# Mutating a nanobody against the FAD-binding domain of cytochrome b5 reductase

The target was the FAD-binding FR-type domain of NADH-cytochrome b5 reductase 1 from *Lodderomyces elongisporus*, and the binder was a 124-residue nanobody.

Target sequence: DKFQKFPLISKTQVSHNSAIYRFGLPNPTDTLNLPIGQHISIGTIIDGKEVVRSYTPISLGDQQGHFDLLIKTYENGNISRHVAEKQVGDFVEIRGPKGFFTYT

Starting nanobody: QVQLVESGGGLVQAGGSLRLSCAASRRLTYRDLMAWFRQAPGKEREFVAKILIASDTATYGDSVKGRFTISRDKGKNTVYLQMDSLKPEDTAVYYCAARDLFDGRFSEDDFKYWGQGTQVTVSS

Predicted structure:
């Protein structure tokens, strides 16, 4: 429901404009609580306005310690470019359905 | 809580190499982001390299890319900075730094724990 910060822990290029972005969870045994068919959203502020785009993780629902997004970067895609600019260790703001993950 | 102690600094001729070590007071874990910074007299502190323990992924500052390598031994509490093709401009005090990867209060270049530094001097 609200945006939470997740660190980018790896990026694997799969084509000239697509990559798998792996985001870490605080404990290596953590999992997301994301029901099948639901999505998460990446958000940021561009020119003072919130911009948001939804993605379905490609990692399995029982994957521990991280979740993965396959993102194609579009020339005029605000979120895909925002994510493509991140370095390992940078945070990305992500939200999902209520209770999809609780820090602490 | 972690204490960091750098070693391996010294005087070296231009074109030479040095290897710096950073010993942490505890085992490095999945949550640790480790980095090297440097500061020359009269200049602002500069990012050199960082390594994410969770993935062993390294990132470098533009001024050292291709010449410096950050690494660590798995299962150990030591991070290394191999410095090759050294230039007089690399002369600085080199600092090891660490933070919790998941502490959202810190941005990408903000680190919580710092060592005392080790002097590297590159003569022409």
């Amino acid at each position: 429901d609200k945006f939470q910060k997740f660190p980018l822990i790896s990026k694997t290029q799969v084509s000239h404009n697509s990559a798998i972005y792996r985001f870490g969870l605080p404990n290596p045994t953590d999992t997301l609580n994301l029901p099948i068919g639901q999505h998460i959203s990446i958000g940021t502020i561009i020119d003072g306005k919130e911009v948001v785009r939804s993605y379905t993780p490609i990692s399995l629902g029982d994957q521990q310690g991280h979740f993965d997004l396959l993102i194609k970067t579009y020339e005029n895609g605000n979120i895909s470019r925002h994510v493509a600019e991140k370095q390992v260790g940078d945070f990305v703001e992500i939200r999902g359905p209520k209770g999809f993950f609780t820090y602490t | 809580q972690v204490q960091l102690v750098e070693s391996g600094g010294g005087l070296v001729q231009a074109g030479g190499s040095l290897r710096l070590s950073c010993a942490a007071s505890r085992r490095l874990t999945y949550r640790d982001l480790m980095a090297w910074f440097r500061q020359a007299p009269g200049k602002e502190r500069e990012f050199v390299a960082k390594i994410l323990i969770a993935s062993d992924t390294a990132t470098y500052g533009d001024s050292v890319k291709g010449r410096f390598t950050i690494s660590r031994d798995k299962g150990k509490n030591t991070v290394y900075l191999q410095m090759d093709s050294l230039k007089p401009e690399d002369t600085a005090v080199y600092y090891c730094a660490a933070r919790d990867l998941f502490d959202g209060r810190f941005s990408e270049d903000d680190f919580k724990y710092w060592g005392q530094g080790t002097q590297v001097t590159v003569s022409s």

The site spanned target strand residues around K5–I9 and G89–F91, with neighboring loops that included L25–P28 and K86–V88. Numbering is sequential along each chain, not by an antibody scheme. All structures and binding effects here are model predictions, and experiments might show otherwise.

Each trial was compared with the parent sequence, the best design up to that point.

## Trial 1: Y30R

Y30R was flagged as probably far tighter than the parent sequence. In CDR1, tyrosine had packed against target P26, N27 and P28. Arginine kept the latter two contacts and hydrogen-bonded to the target backbone at L25 and G65, plausibly because its long, flexible side chain suits exposed carbonyls. Elsewhere, binder T57 and E108 gained hydrogen bonds to the target backbone, while R31 and R99 lost theirs. Y30R was carried forward.

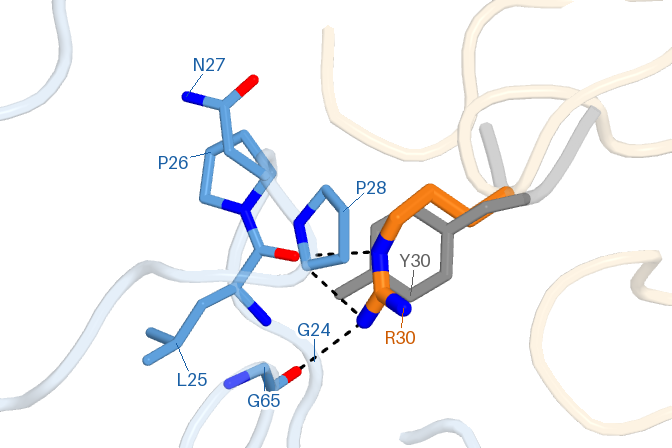
Y30R beside target L25–P28 and G65, with the old side chain gray, the new one orange and target residues blue. Dashes in these pictures mark polar contacts in a single prediction; a bond that most other predictions lack is treated as absent in the text.

## Trial 2: T57S

On this prediction, T57S made essentially no difference to binding. Both residues at this CDR2 position hydrogen-bonded to the backbone of target I9 and rested against V88, so threonine's extra methyl group appeared dispensable. The parent sequence stayed.

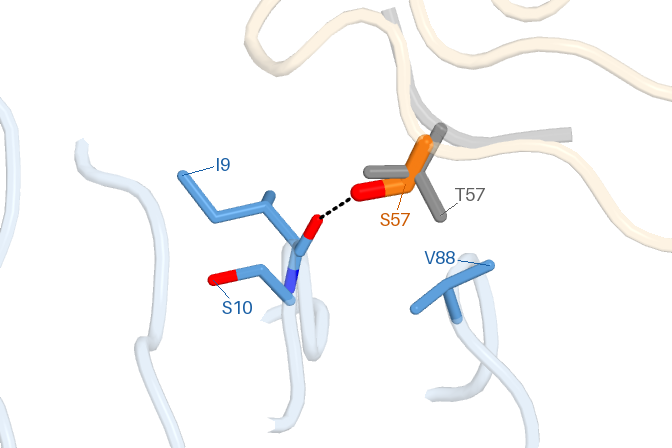
T57S beside target I9 and V88.

## Trial 3: E108L

The binder with E108L was expected to bind less avidly than the parent sequence. The CDR3 glutamate had formed a salt bridge with target K86 and a hydrogen bond to the F91 backbone, despite lying against the like-charged D90. Leucine held no lasting contact, and binder K50 lost its hydrogen bond to target Q87. A hydrophobic side chain probably suited this charged patch poorly, and it was dropped.

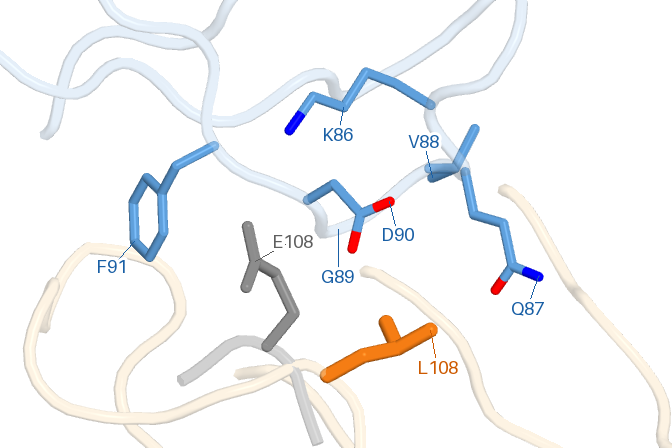
E108L beside target K86, D90 and F91.

## Trial 4: D103P+G104L

Relative to the parent sequence, D103P+G104L seemed to disfavor complex formation. In CDR3, proline packed on target F91, which aspartate had only grazed, but leucine lost glycine's backbone hydrogen bond to target K5. Binder E108 also lost contacts, though R99 and F106 each gained one. Restricting the loop at two adjacent positions may have shifted it. The pair was set aside.

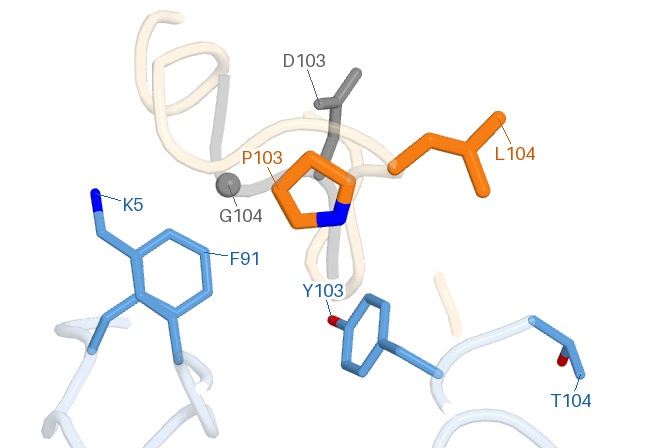
D103P+G104L near target K5, F91 and Y103.

## Trial 5: E108S

E108S came out as probably indistinguishable from the parent sequence. Serine gave up the bonds to target K86 and F91 but stayed against D90 without repelling it, and binder R99 regained its hydrogen bond to the target G89 backbone. Losses and gains may have balanced; with trial 3, this suggested that polarity mattered more than the salt bridge. E108 was retained.

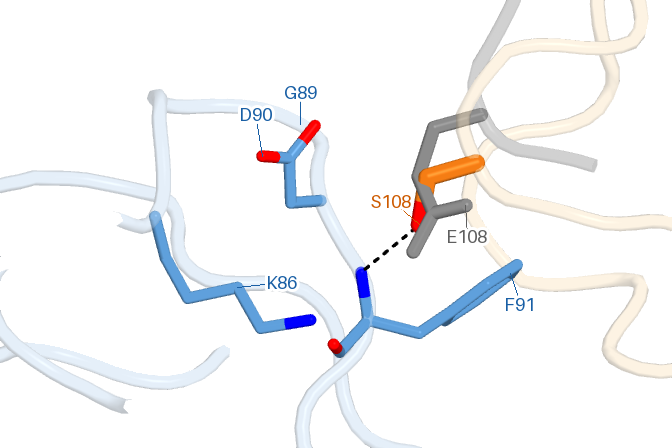
E108S beside target K86, D90 and F91.

## Trial 6: F102S

F102S was predicted to make binding much weaker. The CDR3 phenylalanine had lain against target P7, G24, L25 and P26, a largely nonpolar surface suited to a flat ring. Serine probably could not cover it, and the variant could not be placed reliably on the target. F102 stayed.

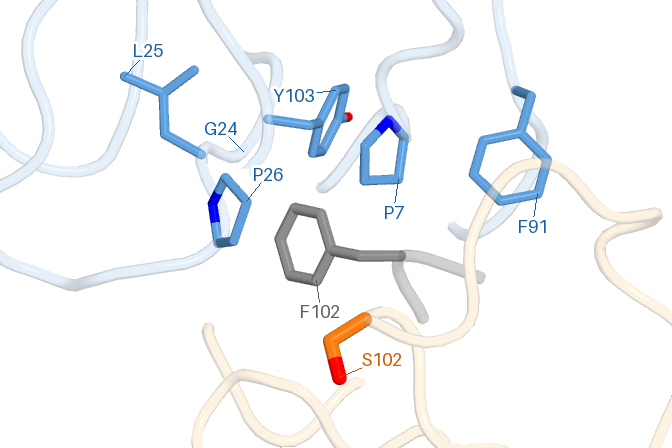
F102S laid onto the parent's pose, near target P7 and G24–P26.

## Trial 7: L101M+F102M

The binder with L101M+F102M was expected to bind far less avidly than the parent sequence. L101 had packed on target P7 and G89, next to the F102 ring. Two flexible methionines gave no dependable binding pose, hinting that this patch needed shape as well as hydrophobicity. Neither was kept.

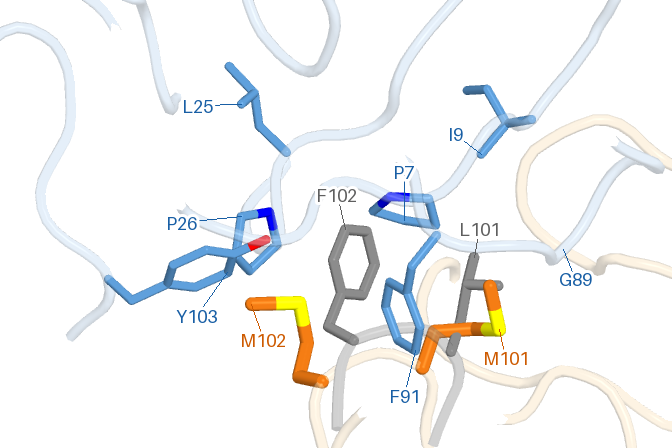
L101M+F102M laid onto the parent's pose, near target P7, P26 and G89.

## Trial 8: S55T+F102M

Against the parent sequence, S55T+F102M seemed to disfavor complex formation strongly. In CDR2, S55 had touched target I9 and hydrogen-bonded to its backbone. Threonine preserves the hydroxyl, so losing the F102 ring was the likelier cause, although the uncertain pose left no new contacts to compare. Both were discarded.

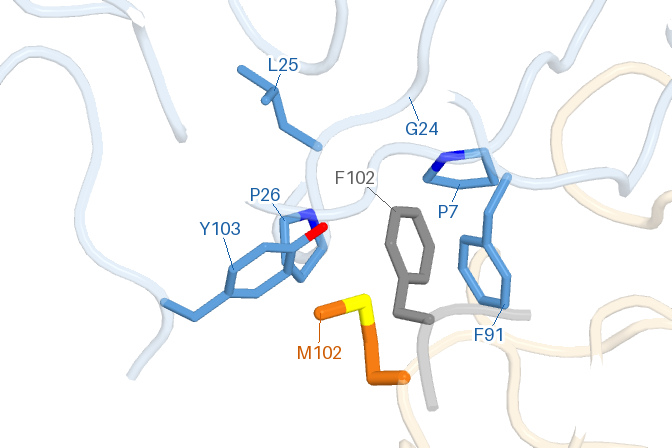
F102M laid onto the parent's pose, near target P7 and G24–P26.

## Trial 9: R30W+G104L

R30W+G104L was flagged as probably looser than the parent sequence. Tryptophan kept the hydrogen bond to target L25 but merely packed on G65, consistent with having fewer donors than arginine. Leucine traded the backbone bond to target K5 for packing on F91 and Y103. Either lost bond could have contributed, and the pair was dropped.

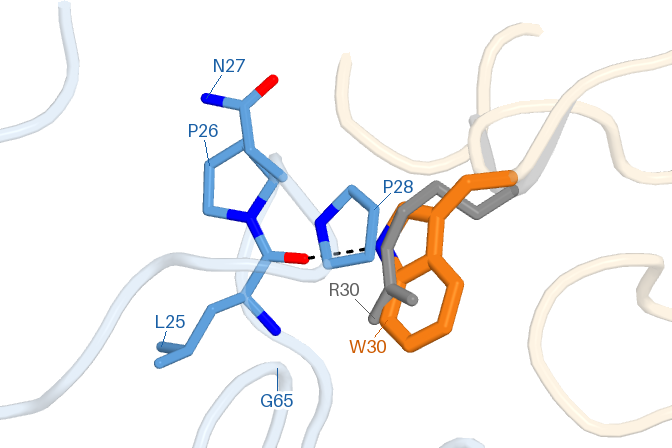
R30W beside target L25–P28 and G65.

## Trial 10: R99K+F106I

On this prediction, R99K+F106I weakened binding greatly. In CDR3, lysine lost arginine's faint contact with target G89 and F91, while isoleucine, like phenylalanine, only brushed F91. Binder R30, L52 and S55 each lost a packing contact. The small local changes did not explain so large a drop, and the parent sequence stayed.

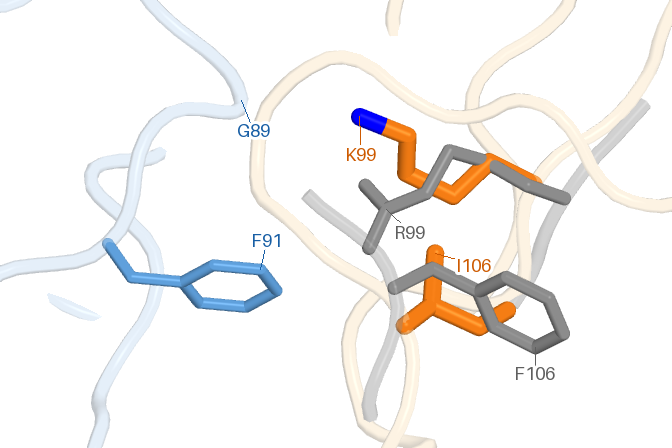
R99K+F106I near target G89 and F91.

## Trial 11: R99Q+F102M

The binder with R99Q+F102M was expected to bind much less avidly than the parent sequence. Glutamine removed a charge near target G89 and F91, and methionine again replaced the ring by target P7 and P26. No trustworthy pose emerged, as with every F102M variant so far, so the effect of R99Q was unclear. Neither was kept.

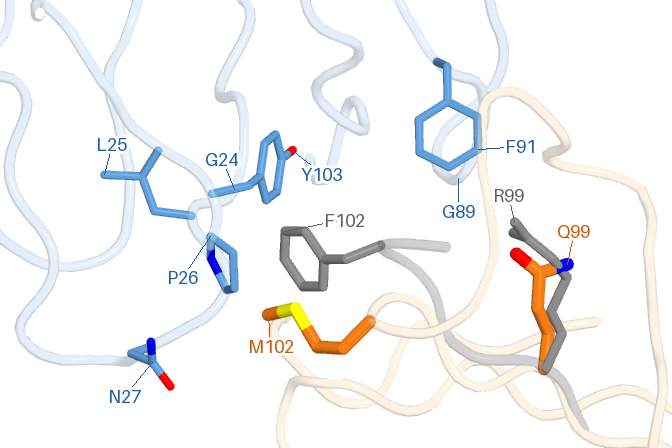
R99Q+F102M laid onto the parent's pose, near target P26, G89 and F91.

## Trial 12: L52I+G104R

Relative to the parent sequence, L52I+G104R seemed to favor complex formation. In CDR2, isoleucine kept leucine's packing on target I9 and V88 but lost G89. Arginine replaced glycine's backbone bond with packing on target K5, F91 and Y103. Its long chain may have covered these residues while leaving its charge solvated, though neither mutation was tested alone. Both were carried forward.

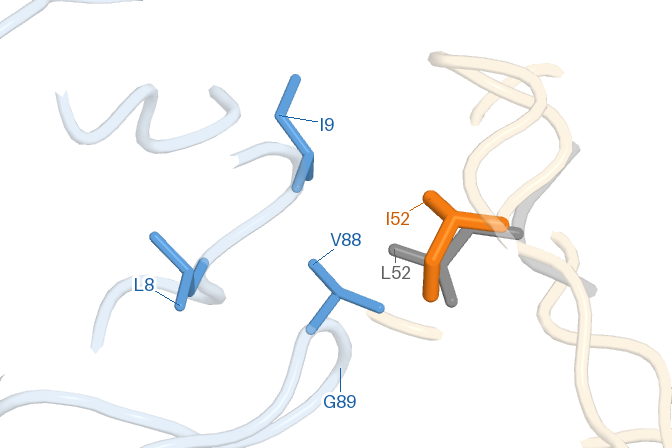
L52I beside target I9, V88 and G89.

## Trial 13: I52L+D110G

I52L+D110G was flagged as probably far looser than the parent sequence. Leucine touched target I9 and V88 just as isoleucine had, and CDR3 position 110 had no stable target contact with either residue. Yet binder R30, S55 and T57 all lost contacts. Glycine may have loosened CDR3, but the cause was not isolated. The pair was discarded.

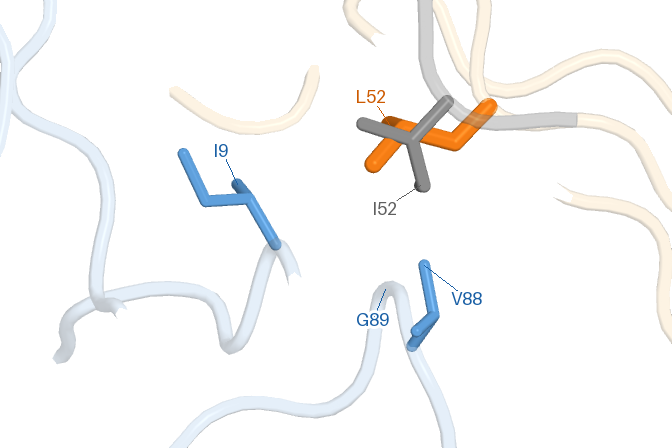
I52L beside target I9 and V88.

## Trial 14: R99K+F102P

R99K+F102P was predicted to make binding much weaker. Proline removed the aromatic contact with target P7 and G24–P26 and would also constrain the loop, while lysine replaced an arginine at the fringe of G89 and F91. No credible pose was found, and either mutation might have contributed. The parent sequence stayed.

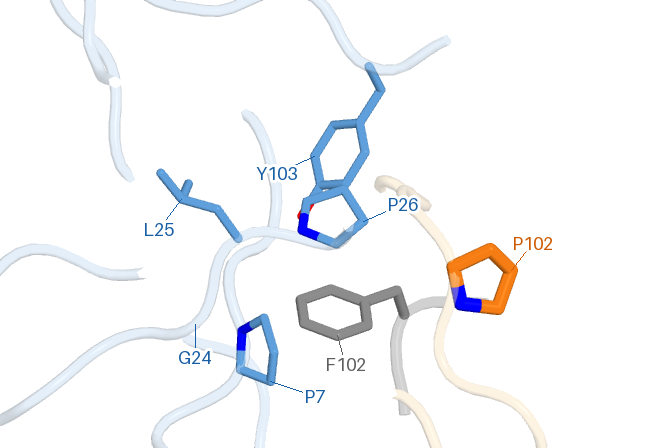
F102P laid onto the parent's pose, near target P7 and G24–P26.

## Trial 15: A54I+F106L

The binder with A54I+F106L was expected to bind more avidly than the parent sequence. In CDR2, alanine had made no lasting contact, whereas isoleucine reached target I9. Position 106 still only skimmed target F91. Binder R104 gained a backbone hydrogen bond to target K5, while T57 lost its bond to I9. The added hydrophobic packing was a plausible but unproven cause, and both mutations were carried forward.

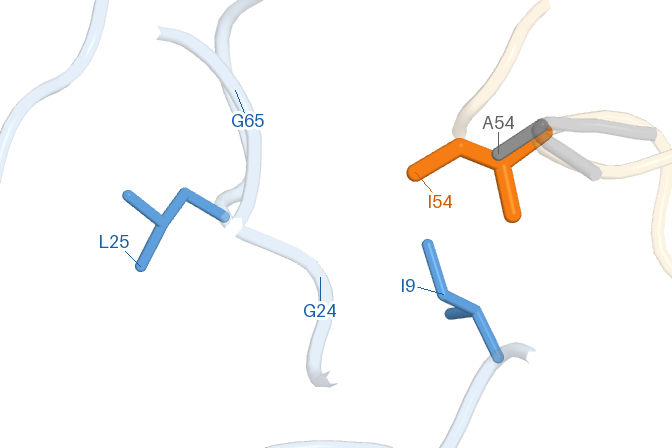
A54I near target I9, G24 and L25.

## Trial 16: R30Y+I54R

Relative to the parent sequence, R30Y+I54R seemed to disfavor complex formation sharply. R30 had by now been hydrogen-bonding to the target backbone at L25, P26, N27 and G65; tyrosine kept only the L25 and G65 bonds. R54 still packed on target I9 and also bonded to L25 and G65, perhaps competing with Y30. The result agreed with trial 1's preference for arginine at 30, though I54R may have contributed. Neither was kept.

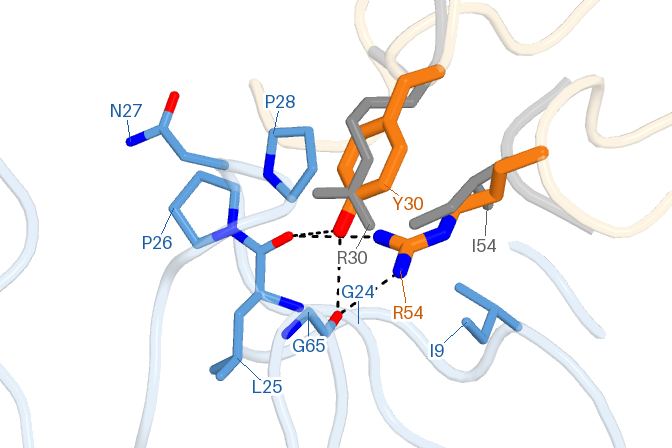
R30Y+I54R near target I9, L25–P28 and G65.

## What this target wants from a binder

The best design came from trial 15 and carried Y30R+L52I+A54I+G104R+F106L. It was predicted to bind far better than the start, with a confidently modelled interface.

Final nanobody: QVQLVESGGGLVQAGGSLRLSCAASRRLTRRDLMAWFRQAPGKEREFVAKIIIISDTATYGDSVKGRFTISRDKGKNTVYLQMDSLKPEDTAVYYCAARDLFDRRLSEDDFKYWGQGTQVTVSS

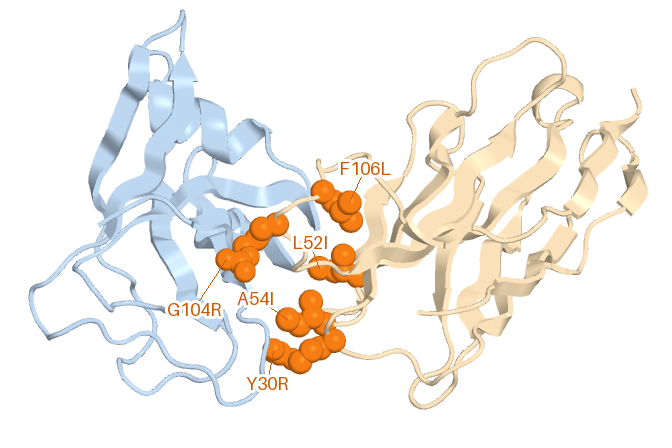
The final complex, with the target pale blue, the binder pale orange and side chains that differ from the start as orange spheres.

The predictions favored arginine at binder position 30, donating hydrogen bonds to the target backbone at L25–N27 and G65, and phenylalanine at 102, covering target P7 and G24–P26 alongside binder L101. In CDR2, they favored branched hydrophobic residues at 52 and 54 against target I9, with small hydroxyl residues at 55 and 57 and K50 bonding to target Q87, V88 and D90. Arginine at 104 appeared to suit target K5, F91 and Y103, and position 108 accepted glutamate or serine. Support for the substitutions at 52, 54, 104 and 106 came only from paired mutations.

The predictions argued most clearly against replacing binder F102, and also against leucine at 108. Aromatics at 30, leucine at 104 and replacements of R99 or D110 deserved caution too, although much of that evidence came from pairs.